Engineer: A lone tryptophan sits in a loop at this site, among arginines and acidic residues. The target is a helix-turn-helix transcriptional regulator from Limosilactobacillus fermentum, possibly just one domain of it.

Target: MKFPQVGLFIRAQRRQRGWTQQELANRAGVTQPMVARIENGDNTRLTTLSRIAAAFDKKINITFTDTDPGGPS

Starting antibody Fv: VH: QVQLVQSGAEVKKPGASVKVSCKASGYDFILRSMNWVRQATGQGLEWMGGMYPETGKTGYAQKFQGRVTMTTNTAISTAYMELSSLRSEDTAVYYCVRGYMSPKGQPRWRLDGPWGQGTLVTVSS VL: QSVLTQPPSASGTPGQRVTISCSGSSSNIGRNSVSWYQQLPGTAPKLLIYSDNLRSSGVPDRFSGSKSGTSASLAIGGLQSEDEADYYCAALDDSLGGSPVFGGGTRLTVL

The two are predicted to dock like this:
Amino acid sequence: MKFPQVGLFIRAQRRQRGWTQQELANRAGVTQPMVARIENGDNTRLTTLSRIAAAFDKKINITFTDTDPGGPS
Amino acid sequence: QVQLVQSGAEVKKPGASVKVSCKASGYDFILRSMNWVRQATGQGLEWMGGMYPETGKTGYAQKFQGRVTMTTNTAISTAYMELSSLRSEDTAVYYCVRGYMSPKGQPRWRLDGPWGQGTLVTVSS
Amino acid sequence: QSVLTQPPSASGTPGQRVTISCSGSSSNIGRNSVSWYQQLPGTAPKLLIYSDNLRSSGVPDRFSGSKSGTSASLAIGGLQSEDEADYYCAALDDSLGGSPVFGGGTRLTVL
């Protein structure tokens, strides 16, 4: 399962700061291959995303939304 | 808003110890390093050491090795720097400065900000 | 002695361009990004430039940074009286366990 919009957002935030993937990895306390996979849209742990967000001075907010109304029963 | 607020000024005698606190707010305390930099009156900036709160790992500049201890209380998002065996040349303003996480392998004590407001420690007889 | 070398002072008149040099070695500036800090009298240092040439948020574009080899330079164009401050360069030093090293500071006077 891929998450391309998350990957593109992270790449954009990293490039805005002039950081290489290795430099983001160092700042977030993760590995460069992990950054590369995430930017490519691969699945990752929420803890890994939290470390990356903290390096960008950002928070992660997750919400669940209702599906289309087909009735609960 | 990220903020670092330090404890107040201190006057100490030679041979005593001082412990300066730095209360952090506005970010996840364990996901960034905390560093300490001092500045003697009219002098330049000198990195003393840093700590990664998530792991408890510290690194100290060789000049302070054996005299400095850096700790945190993560429950209240507060960092501490304790300097022992004080001498008159330790009179300085002491700053806390937020940095980044540790990479795997060798540490990189990269500073970012903000800086705390500074704590004047005066050592005199 | 500071690890990075800066001139102890610099001066200019309003509207001029002033540069402040910073000299290091292969273990610091030669391998690692340069940052510049401004310290107004009685205040904590404030980050101006990071990653050699990128301005921190809110820093006017008349401040610019550059790096060549083991040396770096801060340029201040259109000099203003509020630019009167101490300026420090900084970089990580690989020979010191990846710890930050600073220049000795340059006191800029606006005449």

Analyst: Every structure and binding effect here comes from a model, with no assay behind it. H: and L: mark the heavy and light chains, each numbered sequentially; unprefixed residues are the target's. Each design is built on the reference, the best so far.

Engineer: Is the starting binder improved by L:S51E?

Analyst: It appears not; predicted binding worsens greatly. L:Ser51, in CDR-L2, only grazes Arg17 and Trp19, and the variant has no reliable pose. A longer, acidic side chain may crowd this spot or repel nearby Glu23.

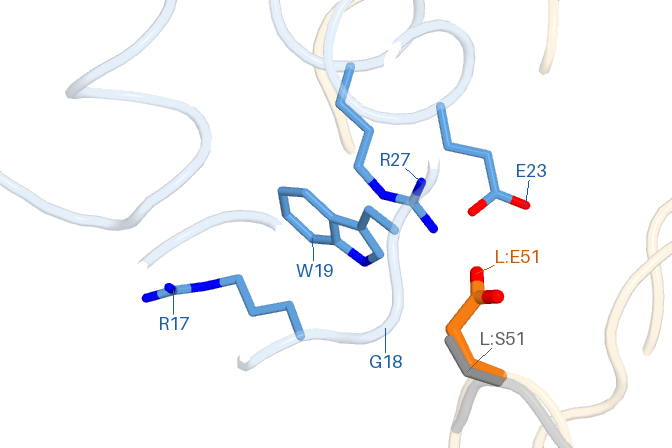
L:S51E overlaid on the reference pose near Arg17, Trp19 and Glu23, with the old side chain gray, the new one orange and target residues blue. The close-ups each come from a single predicted structure, whose polar contacts are dashed; the text counts only contacts that most of the models share.

Engineer: Does H:Y100R improve recognition of the target?

Analyst: No, predicted recognition is far worse. H:Tyr100, in CDR-H3, rests against Trp19, Arg27 and Ala55. With arginine, the model cannot place the antibody confidently. Trading a flat ring for a positive charge beside Arg27 plausibly costs packing and adds repulsion.

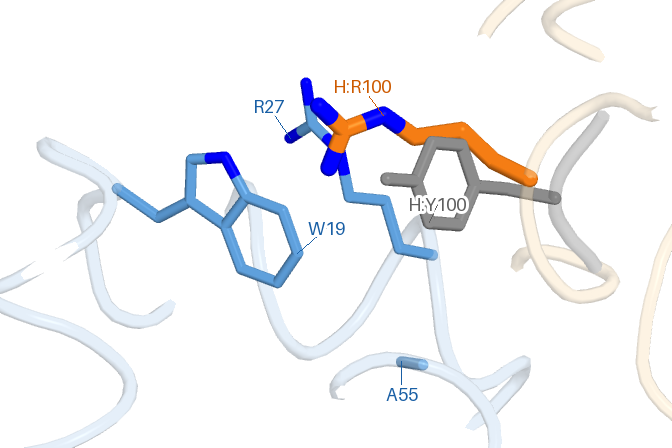
H:Y100R overlaid on the reference pose, with Trp19, Arg27 and Ala55.

Engineer: Briefly: H:L31V with H:P103L, and binding?

Analyst: The pair is predicted to impair it severely. H:Leu31, in CDR-H1, lies against Ser50 and Ala54, and H:Pro103 against Asn26. No dependable pose emerges. Valine may fall short of the helix, or losing proline may loosen CDR-H3.

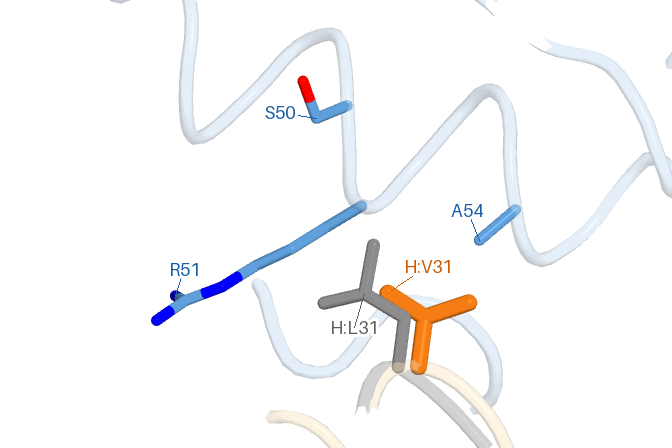
H:L31V overlaid on the reference pose, with Ser50, Arg51 and Ala54.

Engineer: Evaluate H:R98L with H:S102L against the reference.

Analyst: It probably underperforms by a wide margin. In CDR-H3, H:Arg98 forms a salt bridge with Asp57, while H:Ser102 skims Asn26 and Gly29. The new pose is uncertain. Leucine cannot pair with an acid, though the added bulk at H:102 could also matter.

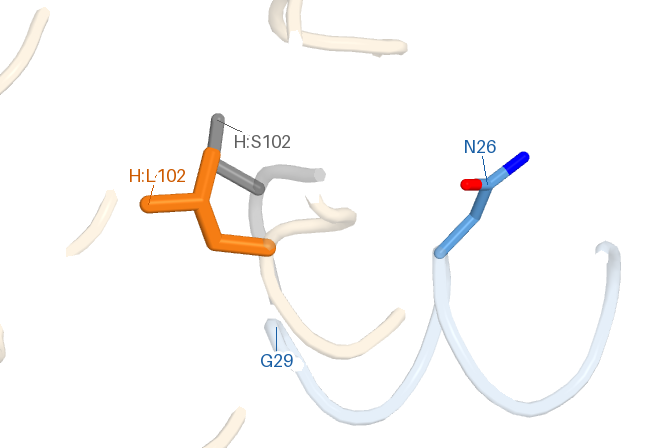
H:S102L overlaid on the reference pose, with Asn26 and Gly29.

Engineer: Should L:Y50F be avoided?

Analyst: Yes, predicted binding drops. The framework residue L:Tyr50 only brushes Gln16 and Arg17, yet removing its hydroxyl leaves no convincing pose. Such faint contacts don't explain the loss.

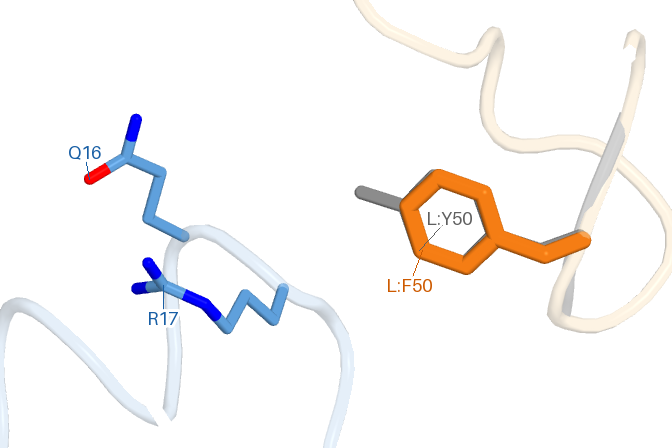
L:Y50F overlaid on the reference pose, with Gln16 and Arg17.

Engineer: Do H:R32Q and H:M101P make a better or a worse binder?

Analyst: A much worse one, by prediction. H:Arg32 pairs with Asp57 and hydrogen-bonds to the backbone of Ala54 and Ala55. H:Met101 touches Ala28 and shares a backbone-to-backbone hydrogen bond with Arg27. The variant finds no clear placement. Proline lacks an amide hydrogen and restricts the backbone, so it may disrupt that bond, but glutamine's share is unknown.

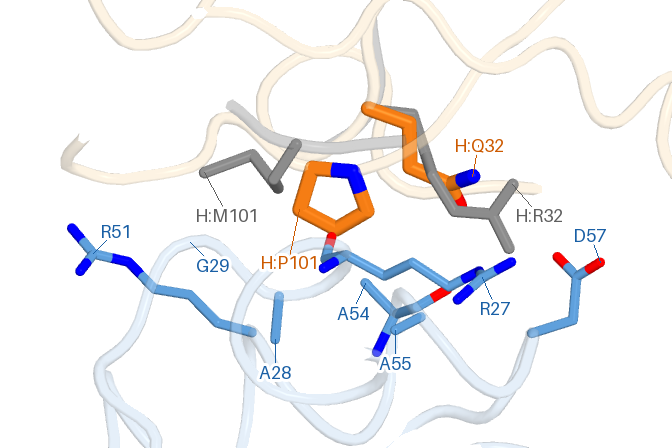
H:M101P and H:R32Q overlaid on the reference pose, with Arg27, Ala28, Ala54, Ala55 and Asp57.

Engineer: Is the binder improved by L:S33N with L:Y50F?

Analyst: It appears not; modelled binding worsens. L:Ser33, in CDR-L1, has only slight contact with Glu23, as L:Tyr50 does with Gln16 and Arg17. The pose is again unresolved, so asparagine shows no sign of rescuing the phenylalanine.

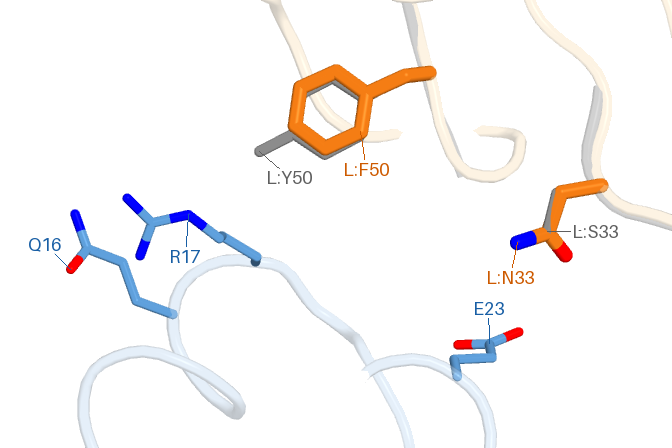
L:Y50F and L:S33N overlaid on the reference pose, with Gln16, Arg17 and Glu23.

Engineer: Do H:D28T and H:R110Y improve recognition?

Analyst: Yes, predicted recognition improves, and this design becomes the reference. H:Arg110, in CDR-H3, presses a positive charge against Arg27. Tyrosine keeps that packing without the charge and also reaches Asn26. H:28 makes no stable contact before or after, and H:Arg32 loses its bond to Ala55. Relieved repulsion is a likely explanation, although neither mutation is isolated.

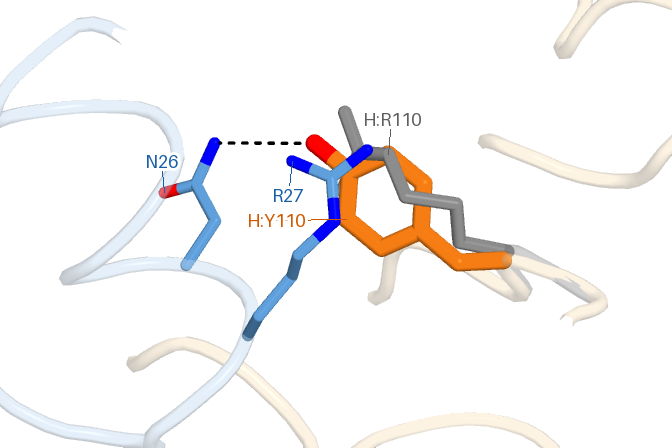
H:R110Y with Asn26 and Arg27.

Engineer: Briefly: H:R32H and binding?

Analyst: It improves it greatly in the model, so it is carried forward too. This CDR-H1 position gives up its Asp57 salt bridge and its bond to the Ala54 backbone, and histidine simply nestles against Ala54. Meanwhile H:Tyr100 gains hydrogen bonds to Glu23 and Arg27, H:Met101 gains contact with Arg27, and H:Leu31 leaves Ser50 and Ala54. The compact ring may let CDR-H3 seat better.

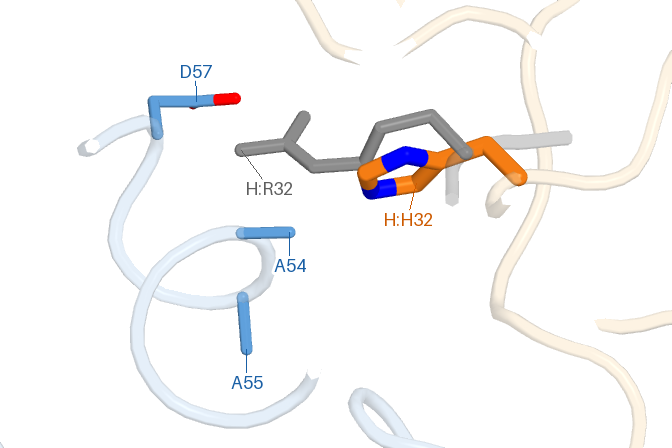
H:R32H with Ala54, Ala55 and Asp57.

Engineer: How does H:S102A compare with the new reference?

Analyst: It probably matches it, and the reference stays. H:Ser102 now hydrogen-bonds to Arg51 through its backbone. Alanine does the same, which suggests the hydroxyl is dispensable.

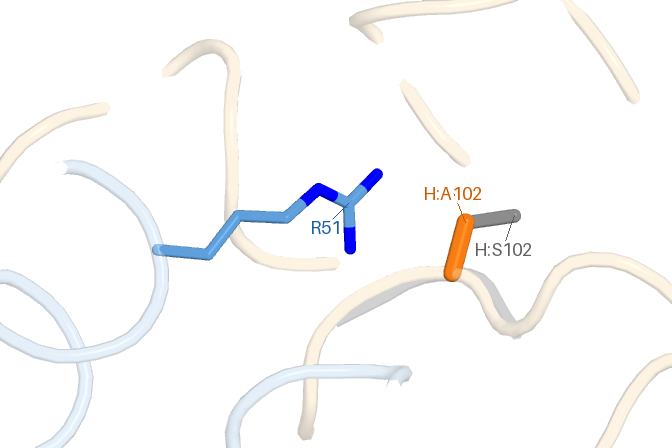
H:S102A with Arg51.

Engineer: Should L:Y50F with L:L54F be avoided?

Analyst: Yes, expected binding drops sharply. In this reference, L:Tyr50 hydrogen-bonds to Trp19 and lies against both Trp19 and Glu23, while L:Leu54, in CDR-L2, grazes Gly18 and Trp19. The variant cannot be placed reliably. Phenylalanine lacks the bonding hydroxyl, and a second ring might crowd the target loop.

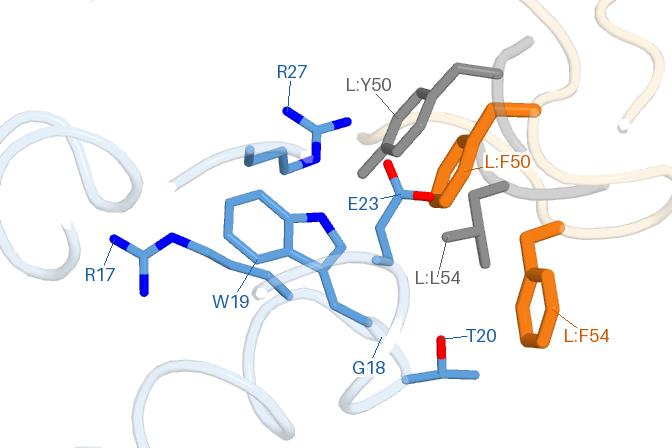
L:Y50F and L:L54F with Gly18, Trp19 and Glu23.

Engineer: Do H:R98I and L:L54A make a better or a worse binder?

Analyst: A far worse one, as computed, with no trustworthy pose. Isoleucine cannot replace the charge that H:Arg98 offers Asp57. That seems costlier than trimming L:Leu54's faint contact with Gly18 and Trp19, though the two effects aren't separated.

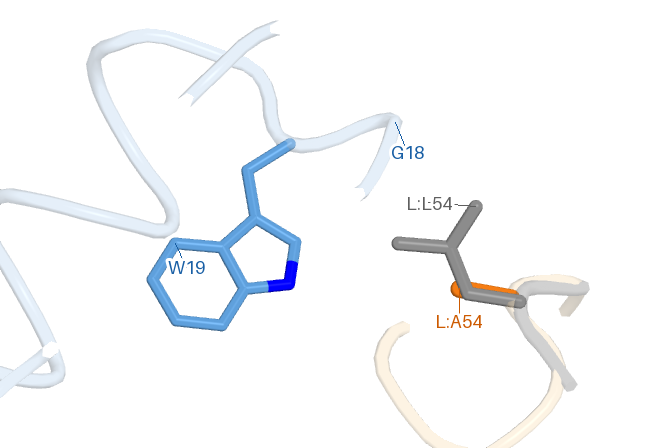
L:L54A overlaid on the reference pose, with Gly18 and Trp19.

Engineer: Is the binder improved by H:T28W with H:R98H?

Analyst: It appears not; predicted binding falls steeply. H:Thr28 just reaches Lys59, and H:Arg98 holds Asp57. The variant's placement is unclear. Histidine is shorter and mostly neutral, a poor substitute in a salt bridge, and tryptophan may be too large at this edge.

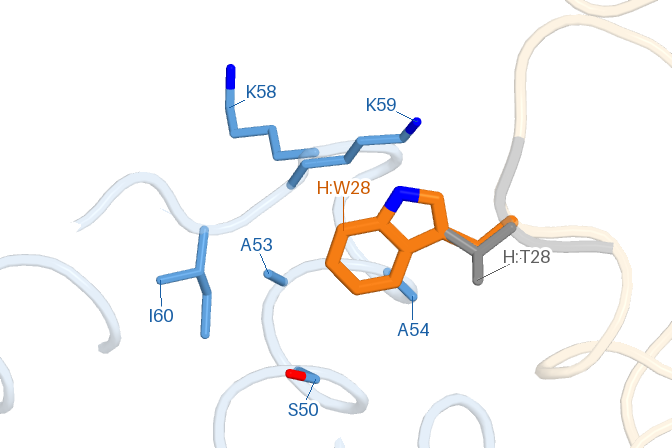
H:T28W overlaid on the reference pose, with Ala54, Lys58 and Lys59.

Engineer: Do H:E54Q and L:Y50V improve recognition?

Analyst: No, modelled recognition is much worse. H:Glu54, in CDR-H2, forms a salt bridge with Arg51, whereas neutral glutamine makes no lasting contact. Valine at L:50 loses Trp19 and only skims Glu23 and Arg27. H:Leu31 shifts from Arg51 to Ala54, H:His32 gains a bond to the Ala54 backbone, and H:Met101 loses its packing with Arg27. Two apparent anchors go together, so either could be responsible.

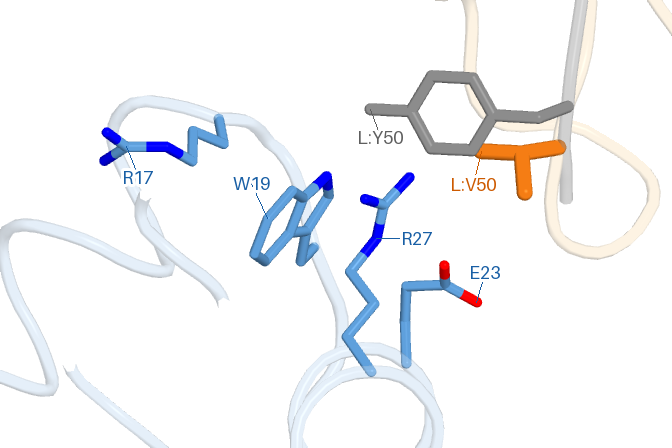
L:Y50V with Arg17, Trp19, Glu23 and Arg27.

Engineer: Briefly: H:R98F with H:P103L, and binding?

Analyst: They are expected to impair it badly, and no firm pose results. Phenylalanine offers Asp57 no counter-charge. H:Pro103 now hardly meets the target, only brushing Gly29, but it may still shape CDR-H3.

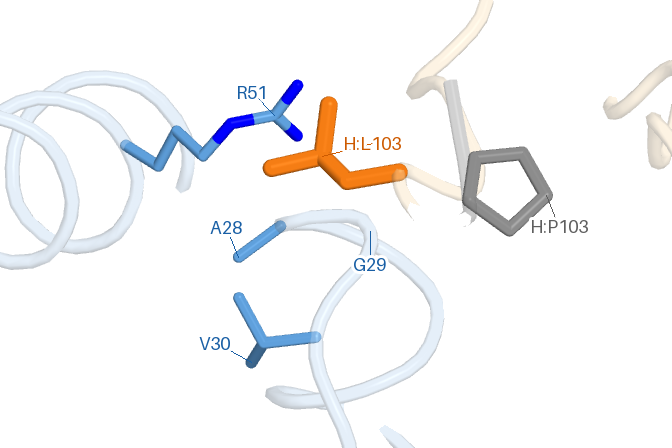
H:P103L overlaid on the reference pose, with Ala28, Gly29 and Arg51.

Engineer: Evaluate L:L54T against the reference.

Analyst: It probably matches it, so leucine stays. L:Leu54 grazes Gly18 and Trp19, and threonine only Gly18. This peripheral position apparently tolerates a smaller, polar side chain.

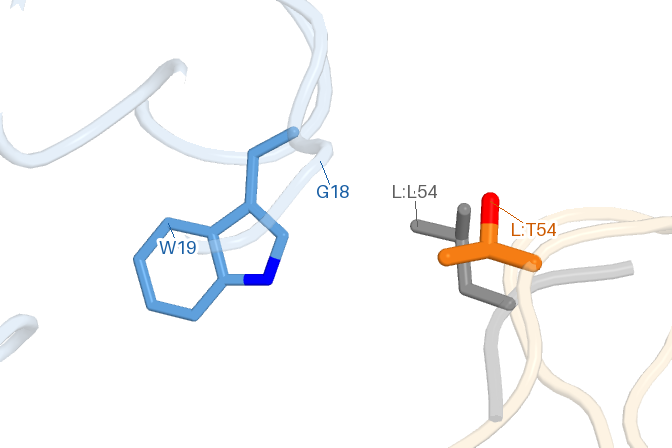
L:L54T with Gly18 and Trp19.

Engineer: Should H:L31F with H:M101G be avoided?

Analyst: No, the pair boosts predicted binding and becomes the reference. H:Leu31 touches only Arg51, while phenylalanine spreads across Ser50, Arg51 and Ala54. Glycine gives up methionine's packing with Arg27, Ala28, Arg51, Ala54 and Ala55, but keeps the backbone bond to Arg27. H:His32 gains a bond to the Ala54 backbone. The ring may use room that methionine vacates, though neither mutation can be credited alone.

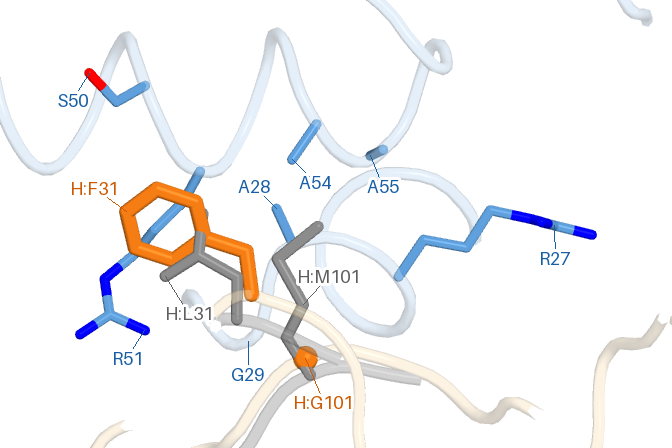
H:M101G and H:L31F with Arg27, Ala28, Ser50, Arg51 and Ala54.

Engineer: Which design is best overall?

Analyst: That last one, carrying H:D28T, H:L31F, H:R32H, H:M101G and H:R110Y. It is predicted to bind far better than the start, with a confidently modelled interface.

Final sequence: VH: QVQLVQSGAEVKKPGASVKVSCKASGYTFIFHSMNWVRQATGQGLEWMGGMYPETGKTGYAQKFQGRVTMTTNTAISTAYMELSSLRSEDTAVYYCVRGYGSPKGQPRWYLDGPWGQGTLVTVSS VL: QSVLTQPPSASGTPGQRVTISCSGSSSNIGRNSVSWYQQLPGTAPKLLIYSDNLRSSGVPDRFSGSKSGTSASLAIGGLQSEDEADYYCAALDDSLGGSPVFGGGTRLTVL

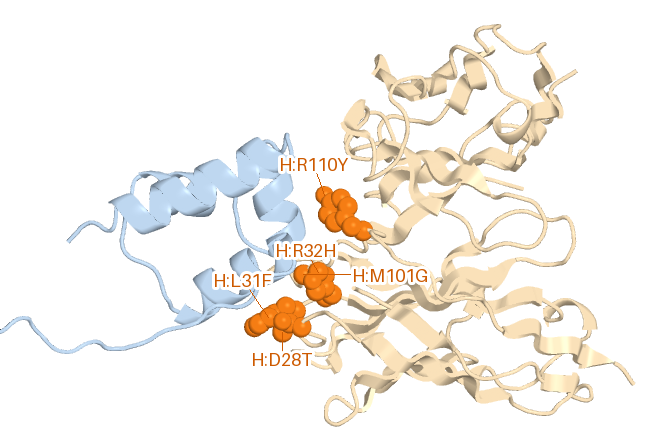
The final complex, with the target pale blue, the binder pale orange and side chains that differ from the start as orange spheres.

Engineer: What does this target want from a binder?

Analyst: The predictions favor aromatic rings and matched charges. Around Asn26 and Arg27, they favor tyrosine at H:100 and H:110, with H:Asp112 pairing with Arg27 and an H:101 backbone free to bond to it. The helix bearing Ser50, Arg51 and Ala54 suits H:Phe31 and H:His32. H:Arg98 pairs with Asp57, and H:Glu54 with Arg51; designs replacing either fare badly, though always alongside another mutation. On the light chain, L:Tyr50 bonds to Trp19 and small, neutral L:Ser51 to Glu23.

H:102 tolerates alanine and L:54 threonine, while H:Lys104 remains a possible source of repulsion near Arg51. The predictions argue against arginine beside Arg27, glutamate at L:51, losing the L:Tyr50 hydroxyl and, less certainly, adding proline at H:101 or removing it at H:103.